Designing a minibinder for a Marinobacterium carrier domain

The target is a carrier domain-containing protein from Marinobacterium, possibly just one domain of it: MNETAKNSEQILAILKRELGNIAPEADLDALEPSLDVREELDIDSFDFVRYIAAVCETLETDVPEQDYIEFSTLERAQRYLLR

The starting design is a minibinder of 69 residues: SNPRDWTEEELLAAGKYIFGLIRYYKRLEAEVEGDEDKEEIRRIIEELREINRFRRNIYKEKLAEKRAQ

Structure prediction before any mutation:
């Protein structure tokens, strides 16, 4: 199933689900979308890359490493993936 | 007791508790005015983060063992 576009709500839900797999103790509905997820969830660079990889697998898309910085906050990642 | 003997549910609950404490201390840090008090709160937050990193790694190991079964 390859959708060329997903609505904003679907993308946000996928981002939160995959962050929840990395940091299952976090209340992701309380996570402010403008805050840095690495700082707020205390995840390292290894977990951050695993998070991006899991999102890419779910959405059947590819994100080059130079764009990983766009995943620093939920709102940046959401905006990036809606492009 | 040894956190390696805890259940997945106990480890998750401890993690949620630690994250709640971190949120509380972050709010407190923003409210206090003294640099010494702010620095003390930052140290408490970092200690809580270290404890949670250890706990989270054990939790992930248990999940990985479960999937391998």
């Amino acid at each position: 199933m390859n959708e060329t576009a997903k609505n904003s709500e679907q993308i946000l839900a996928i981002l939160k689900r995959e962050l929840g797999n990395i940091a299952p103790e976090a209340d992701l509905d309380a996570l402010e979308p403008s805050l840095d997820v690495r700082e707020e969830l205390d995840i390292d660079s290894f977990d951050f890359v695993r998070y991006i990889a899991a999102v890419c697998e779910t959405l059947e898309t590819d994100v080059p490493e130079q764009d990983y910085i766009e995943f620093s906050t939920l709102e940046r990642a959401q905006r990036y993936l809606l492009r | 007791s040894n956190p390696r003997d805890w259940t997945e549910e106990e480890l998750l609950a401890a993690g949620k508790y630690i994250f709640g404490l971190i949120r509380y201390y972050k709010r407190l840090e923003a409210e206090v005015e003294g640099d010494e008090d702010k620095e003390e709160i930052r140290r408490i937050i970092e200690e809580l983060r270290e404890i949670n990193r250890f706990r989270r790694n054990i939790y992930k190991e248990k999940l990985a063992e479960k999937r391998a079964q």

The site is strongly acidic. One part is a target loop running from Ala23 through Pro24, Glu25 and Ala26 to Asp27, just after Ile22. Another holds Glu39, Glu40, Leu41 and Asp42, with Asp47 and Arg50 nearby. The binder meets this surface with two helices. All structures and binding effects here are computed, and it would take experiments to confirm them.

1. R56L replaces an arginine on the binder's second helix that rests against target Ala23, forms a salt bridge with Glu25 and hydrogen-bonds to the backbone of Leu41 and Asp42. The variant is a much poorer predicted binder than the starting design, with no reliable placement on the target. Leucine has neither charge nor side-chain hydrogen-bond donors, so it probably cannot tie the two parts of the site together.

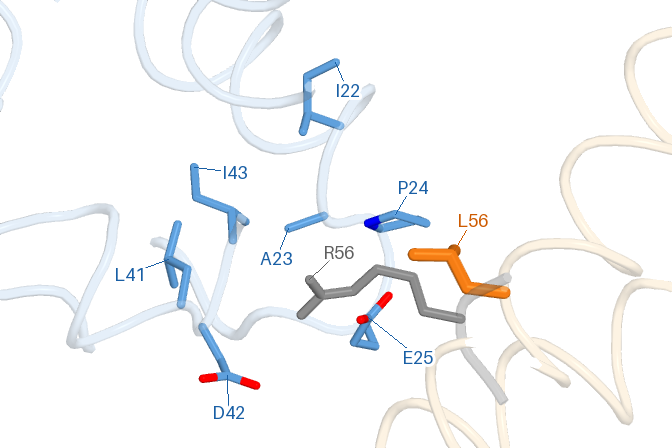
R56L beside target Ala23, Glu25, Leu41 and Asp42, with the old side chain gray, the new one orange and target residues blue. Only one of the repeated predictions is pictured each time, with dashes for its possible hydrogen bonds; the text goes by what most predictions agree on, which may be fewer bonds.

2. In K16E/R23L/K26R/N52Y, the original Lys16 lies against target Glu25, Asn52 hydrogen-bonds to it, Lys26 pairs with target Glu40, and Arg23 has no steady partner. Predicted affinity decreases sharply, and no clear binding mode emerges. A glutamate beside Glu25 could be repelled, although any of the replacements may contribute.

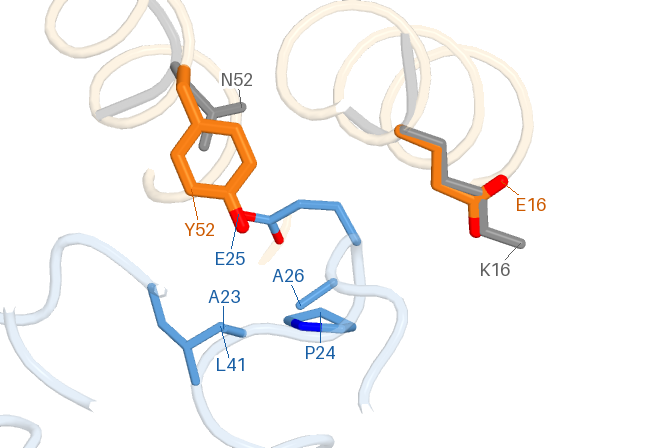
N52Y and K16E overlaid on the earlier pose, near target Pro24, Glu25 and Ala26.

3. K26D/R49Y/R55M/R56K alters a set of salt bridges: binder Lys26 to target Glu40, Arg49 to Glu39, and both Arg55 and Arg56 to Glu25. The combination is predicted to be strongly deleterious and leaves the binder's position uncertain. Losing so much positive charge opposite an acidic surface is a plausible cause.

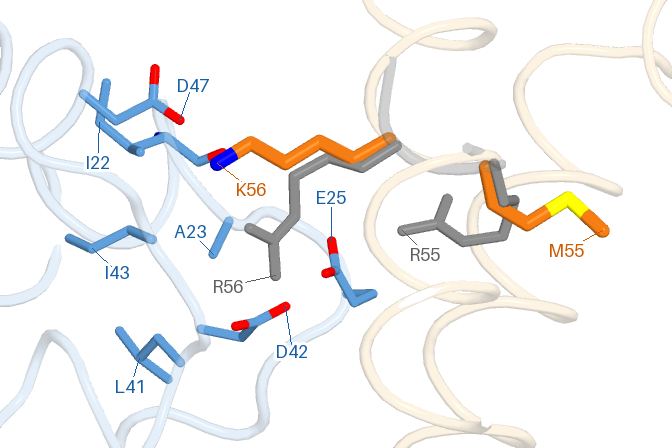
R56K and R55M overlaid on the earlier pose, near target Glu25, Leu41 and Asp42.

4. N52Y on its own replaces the binder asparagine that hydrogen-bonds to target Glu25. Predicted affinity falls steeply, with no dependable model of the complex. Tyrosine can also donate a hydrogen bond, so the likely trouble is fitting its large ring where a small amide sits.

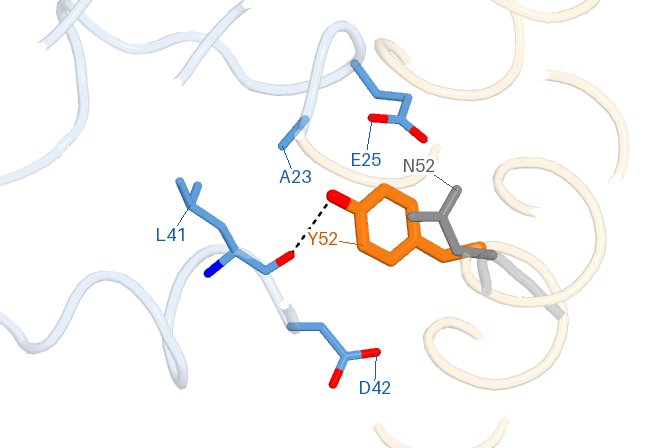
N52Y with target Ala23, Glu25, Leu41 and Asp42.

5. T7S/F19Q/R55L changes binder Thr7, a loop residue without a regular contact, Phe19, which nestles against target Glu25, Ala26 and Leu41, and Arg55, a charge partner of Glu25. This is a far poorer predicted binder whose contacts cannot be assigned. Glutamine may be a poor substitute for the broad aromatic face, but its effect is not isolated.

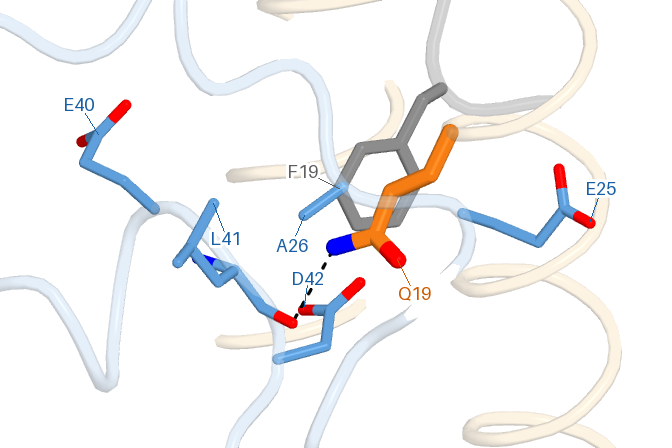
F19Q with target Glu25, Ala26 and Leu41.

6. F19A/R23Y/R49F/R56K removes that same ring and replaces the binder's unpartnered Arg23, the Arg49 that meets target Glu39 and Asp42, and the Arg56 that spans the site. Predicted affinity decreases, and the binder has no well-defined position. Alanine may leave a gap, and lysine keeps arginine's charge without its fan of hydrogen-bond donors.

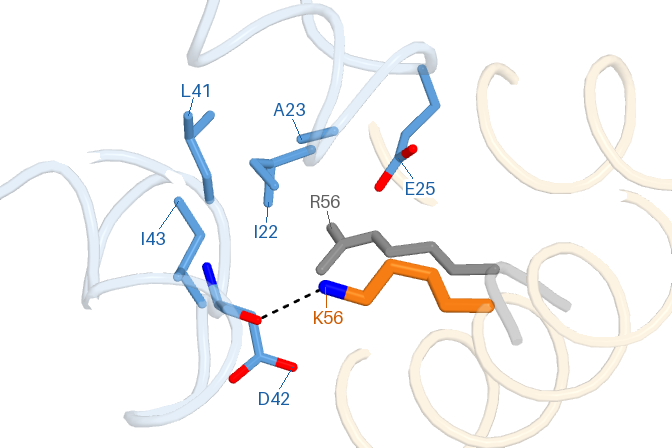
R56K with target Ala23, Glu25, Leu41 and Asp42.

7. K16I/R49N/R53V replaces binder Lys16, which touches target Glu25, along with Arg49 and Arg53, which form salt bridges with target Glu39 and Asp42 respectively. The set is predicted to be highly deleterious, and no convincing complex forms in the model. The new side chains are all neutral, which probably weakens attraction to these acids.

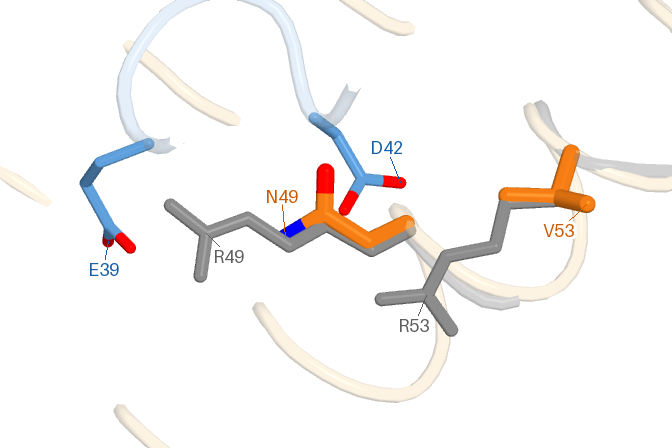
R49N and R53V overlaid on the earlier pose, near target Glu39 and Asp42.

8. L12Q/K16M/F19I reworks the binder's first helix. All three original residues touch target Glu25, with Leu12 also reaching Pro24 and Phe19 reaching Ala26 and Leu41. The result is a poorer predicted binder with an unresolved interface. The new side chains may fit the target loop less closely.

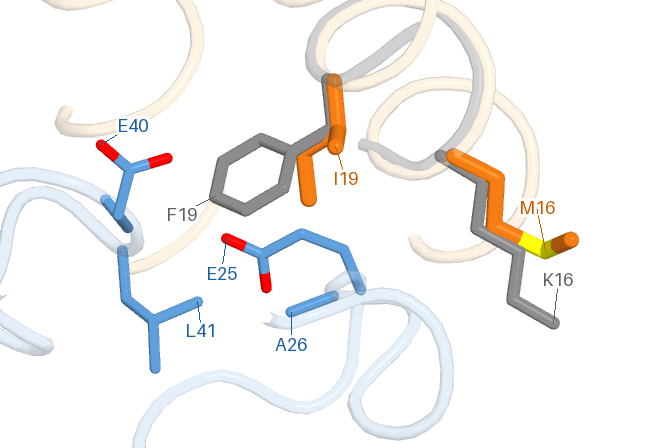
F19I and K16M overlaid on the earlier pose, near target Glu25, Ala26 and Leu41.

9. K16A trims only the binder lysine lying against target Glu25. Predicted affinity decreases, and the bound arrangement becomes uncertain. Although this lysine forms no salt bridge, its length and nearby positive charge may both help.

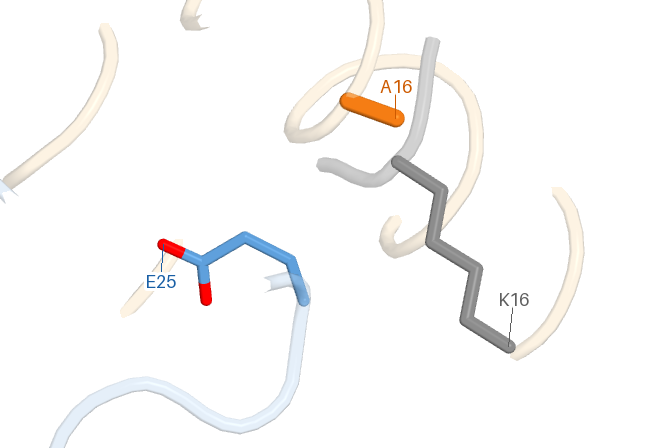
K16A with target Glu25.

10. K16R/R53I/R56L/Y59K changes the binder's Lys16 on target Glu25, Arg53 on Asp42, Tyr59 on Pro24 and the site-spanning Arg56. It is predicted to be strongly deleterious, with no trustworthy pose, so the starting design remains the best design so far. R56L is very costly alone and could account for the loss, which leaves little to learn about the others.

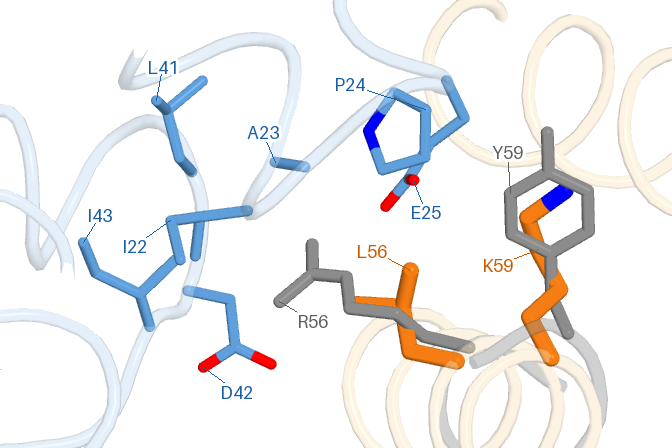
R56L and Y59K overlaid on the earlier pose, near target Pro24, Glu25 and Asp42.

11. R49F alone replaces the binder arginine that pairs with target Glu39 and leans on Asp42. This variant is a better predicted binder and becomes the best design so far. Phe49 still lies against Asp42, while the salt bridge disappears, as does a hydrogen bond from binder Lys60 to the backbone of target Ile22. These losses do not explain the gain, though a ring may be easier to bury here than a charged group.

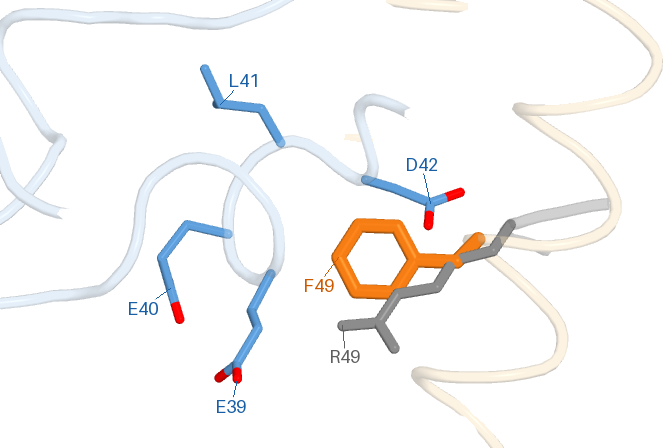
R49F with target Glu39, Glu40, Leu41 and Asp42.

12. G15M/F19Y/R43E is added on top of R49F. Binder Gly15 only grazes target Glu25, Phe19 covers Glu25, Ala26 and Leu41, and Arg43 has no lasting contact. Predicted affinity increases greatly, and all three replacements are carried forward. Met15 now presses on Glu25, Tyr19 extends the ring's contacts to target Asp27, and Glu43 stays unengaged. Binder Leu12 and Arg55 lose their packing against Glu25, and Asn52 loses its hydrogen bond. Fuller coverage of the loop probably outweighs this, though no single replacement can take the credit.

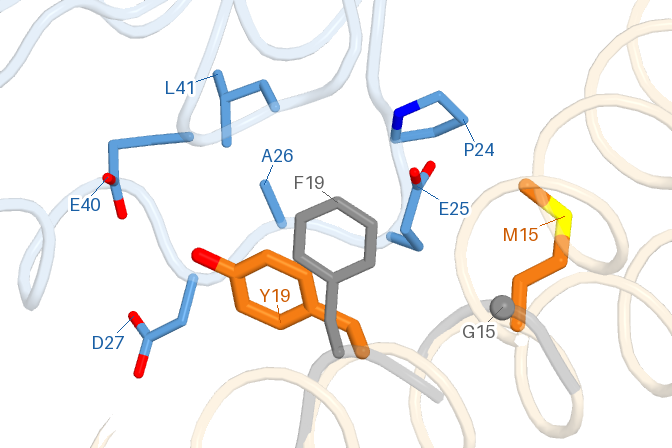
F19Y and G15M with target Glu25, Ala26, Asp27 and Leu41.

13. I22T replaces an isoleucine on the binder's first helix that has no steady target contact. Predicted affinity drops sharply relative to the best design so far. The binder shifts, with Thr22 meeting target Asp42, Met15 reaching Pro24, and Tyr19 and Arg23 hydrogen-bonding to the backbone of Glu40 and Glu39 respectively. Meanwhile Tyr19 leaves Ala26 and Asp27, and Lys26 loses its salt bridge to Glu40. The new contacts apparently do not repay the lost ones.

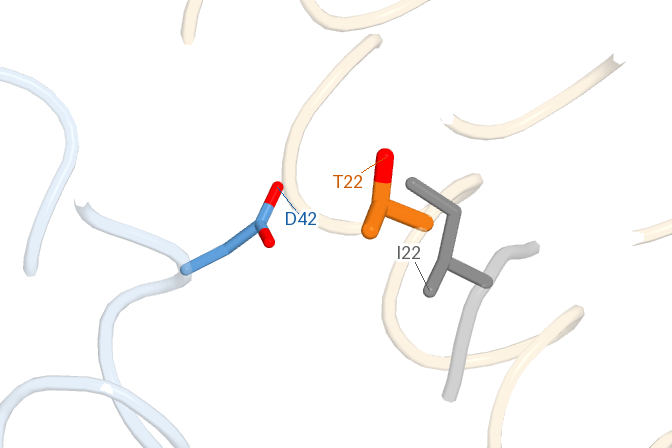
I22T with target Asp42, the old binder overlaid on the new pose.

14. R55Y replaces a binder arginine that no longer has a regular partner in the best design so far. It is predicted to be roughly neutral and is not kept. Tyr55 is similarly unengaged, which may be why it is tolerated. Binder Met15 gains contact with target Pro24 and Asn52 regains its bond to Glu25, without evident benefit.

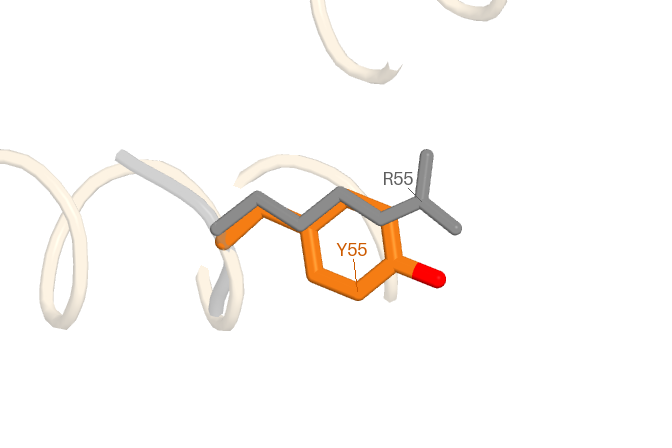
R55Y, with no target residue close enough to draw.

15. L21E puts a negative charge in place of binder Leu21, which makes no consistent contact with the target. Predicted affinity is essentially unchanged, and the replacement is left behind. Glu21 also stays out of the interface, probably sparing it repulsion from the site. Binder Lys60 is no longer close to the like-charged target Arg50, but this brings no apparent advantage.

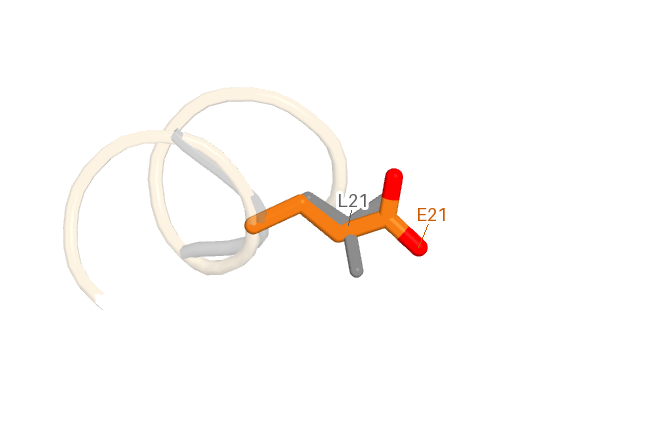
L21E, with no target residue near enough to show.

16. K26Y/N52H/R56W puts rings in place of binder Lys26, paired with target Glu40, Asn52, now just brushing Glu25, and Arg56, still linking Glu25 to the backbone of Leu41 and Asp42. The variant is a much poorer predicted binder and cannot be placed reliably. Lost salt bridges and added bulk are both likely contributors.

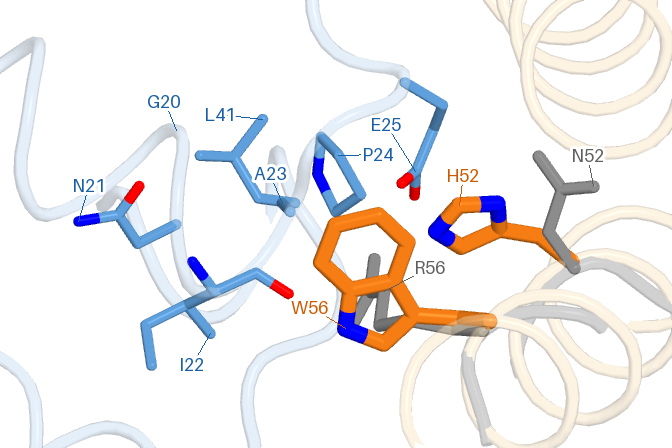
R56W and N52H overlaid on the earlier pose, near target Ala23, Glu25 and Leu41.

17. I22T/E47G/R55Y/Y59L changes binder Ile22, Glu47 and Arg55, none in steady contact with the target, and Tyr59, which rests on target Pro24. Together they are predicted to be beneficial, and all are kept. The first three positions remain unengaged, and Leu59 only skims Pro24. Elsewhere, binder Arg23 hydrogen-bonds to the backbone of target Glu40, Asn52 bonds to Glu25 again and Arg53 settles against Asp42, while Arg56 leaves Ala23. A subtle reseating may explain the gain. I22T, so costly alone in the predictions, evidently depends on the replacements that accompany it.

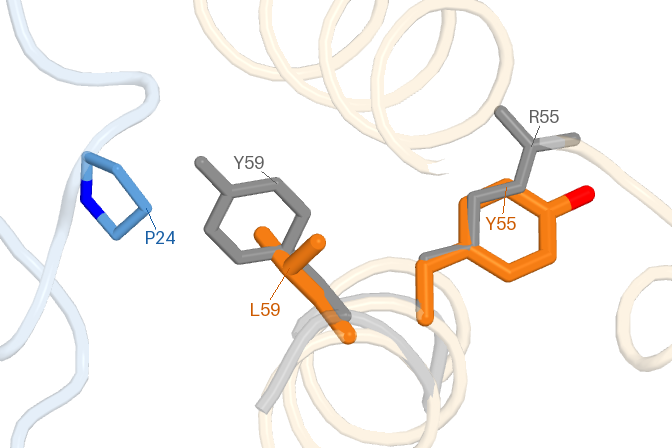
Y59L and R55Y with target Pro24.

This last variant is the best overall, a far better predicted binder than the start, and it carries G15M/F19Y/I22T/R43E/E47G/R49F/R55Y/Y59L: SNPRDWTEEELLAAMKYIYGLTRYYKRLEAEVEGDEDKEEIREIIEGLFEINRFYRNILKEKLAEKRAQ

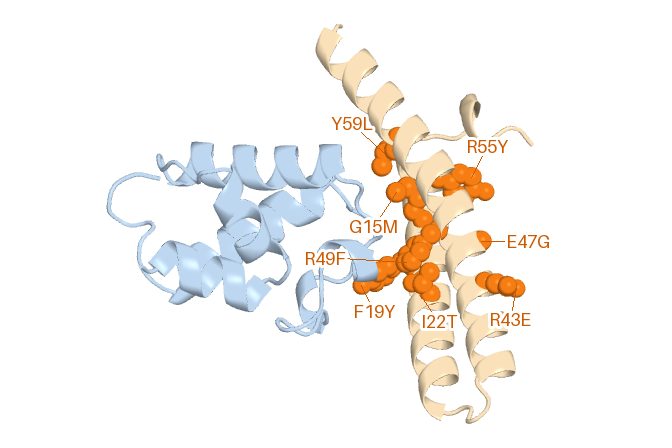
The final complex, with the target pale blue, the binder pale orange and side chains that differ from the start as orange spheres.

For this target, the predictions favor positive side chains that reach particular acids. In the confidently modelled final interface, binder Arg23 and Lys26 pair with target Glu40, Arg53 with Asp42, and Lys60 with Asp47. Binder Arg56 has the strongest case: it joins target Glu25 to the backbone of Leu41 and Asp42, and every variant that replaces it is a poorer predicted binder.

They also favor close packing around the target's Glu25 loop, supplied by the binder's hydrophobic Leu12 and Met15, long Lys16 and aromatic Tyr19, with a small polar Asn52 alongside. Charge is not needed everywhere, since phenylalanine is preferred to arginine at binder position 49, against target Asp42, and position 55 tolerates tyrosine. The changes to avoid, on these predictions, are replacing Arg56, putting a bulky ring at position 52, trimming Lys16, removing several salt bridges at once and introducing Thr22 by itself.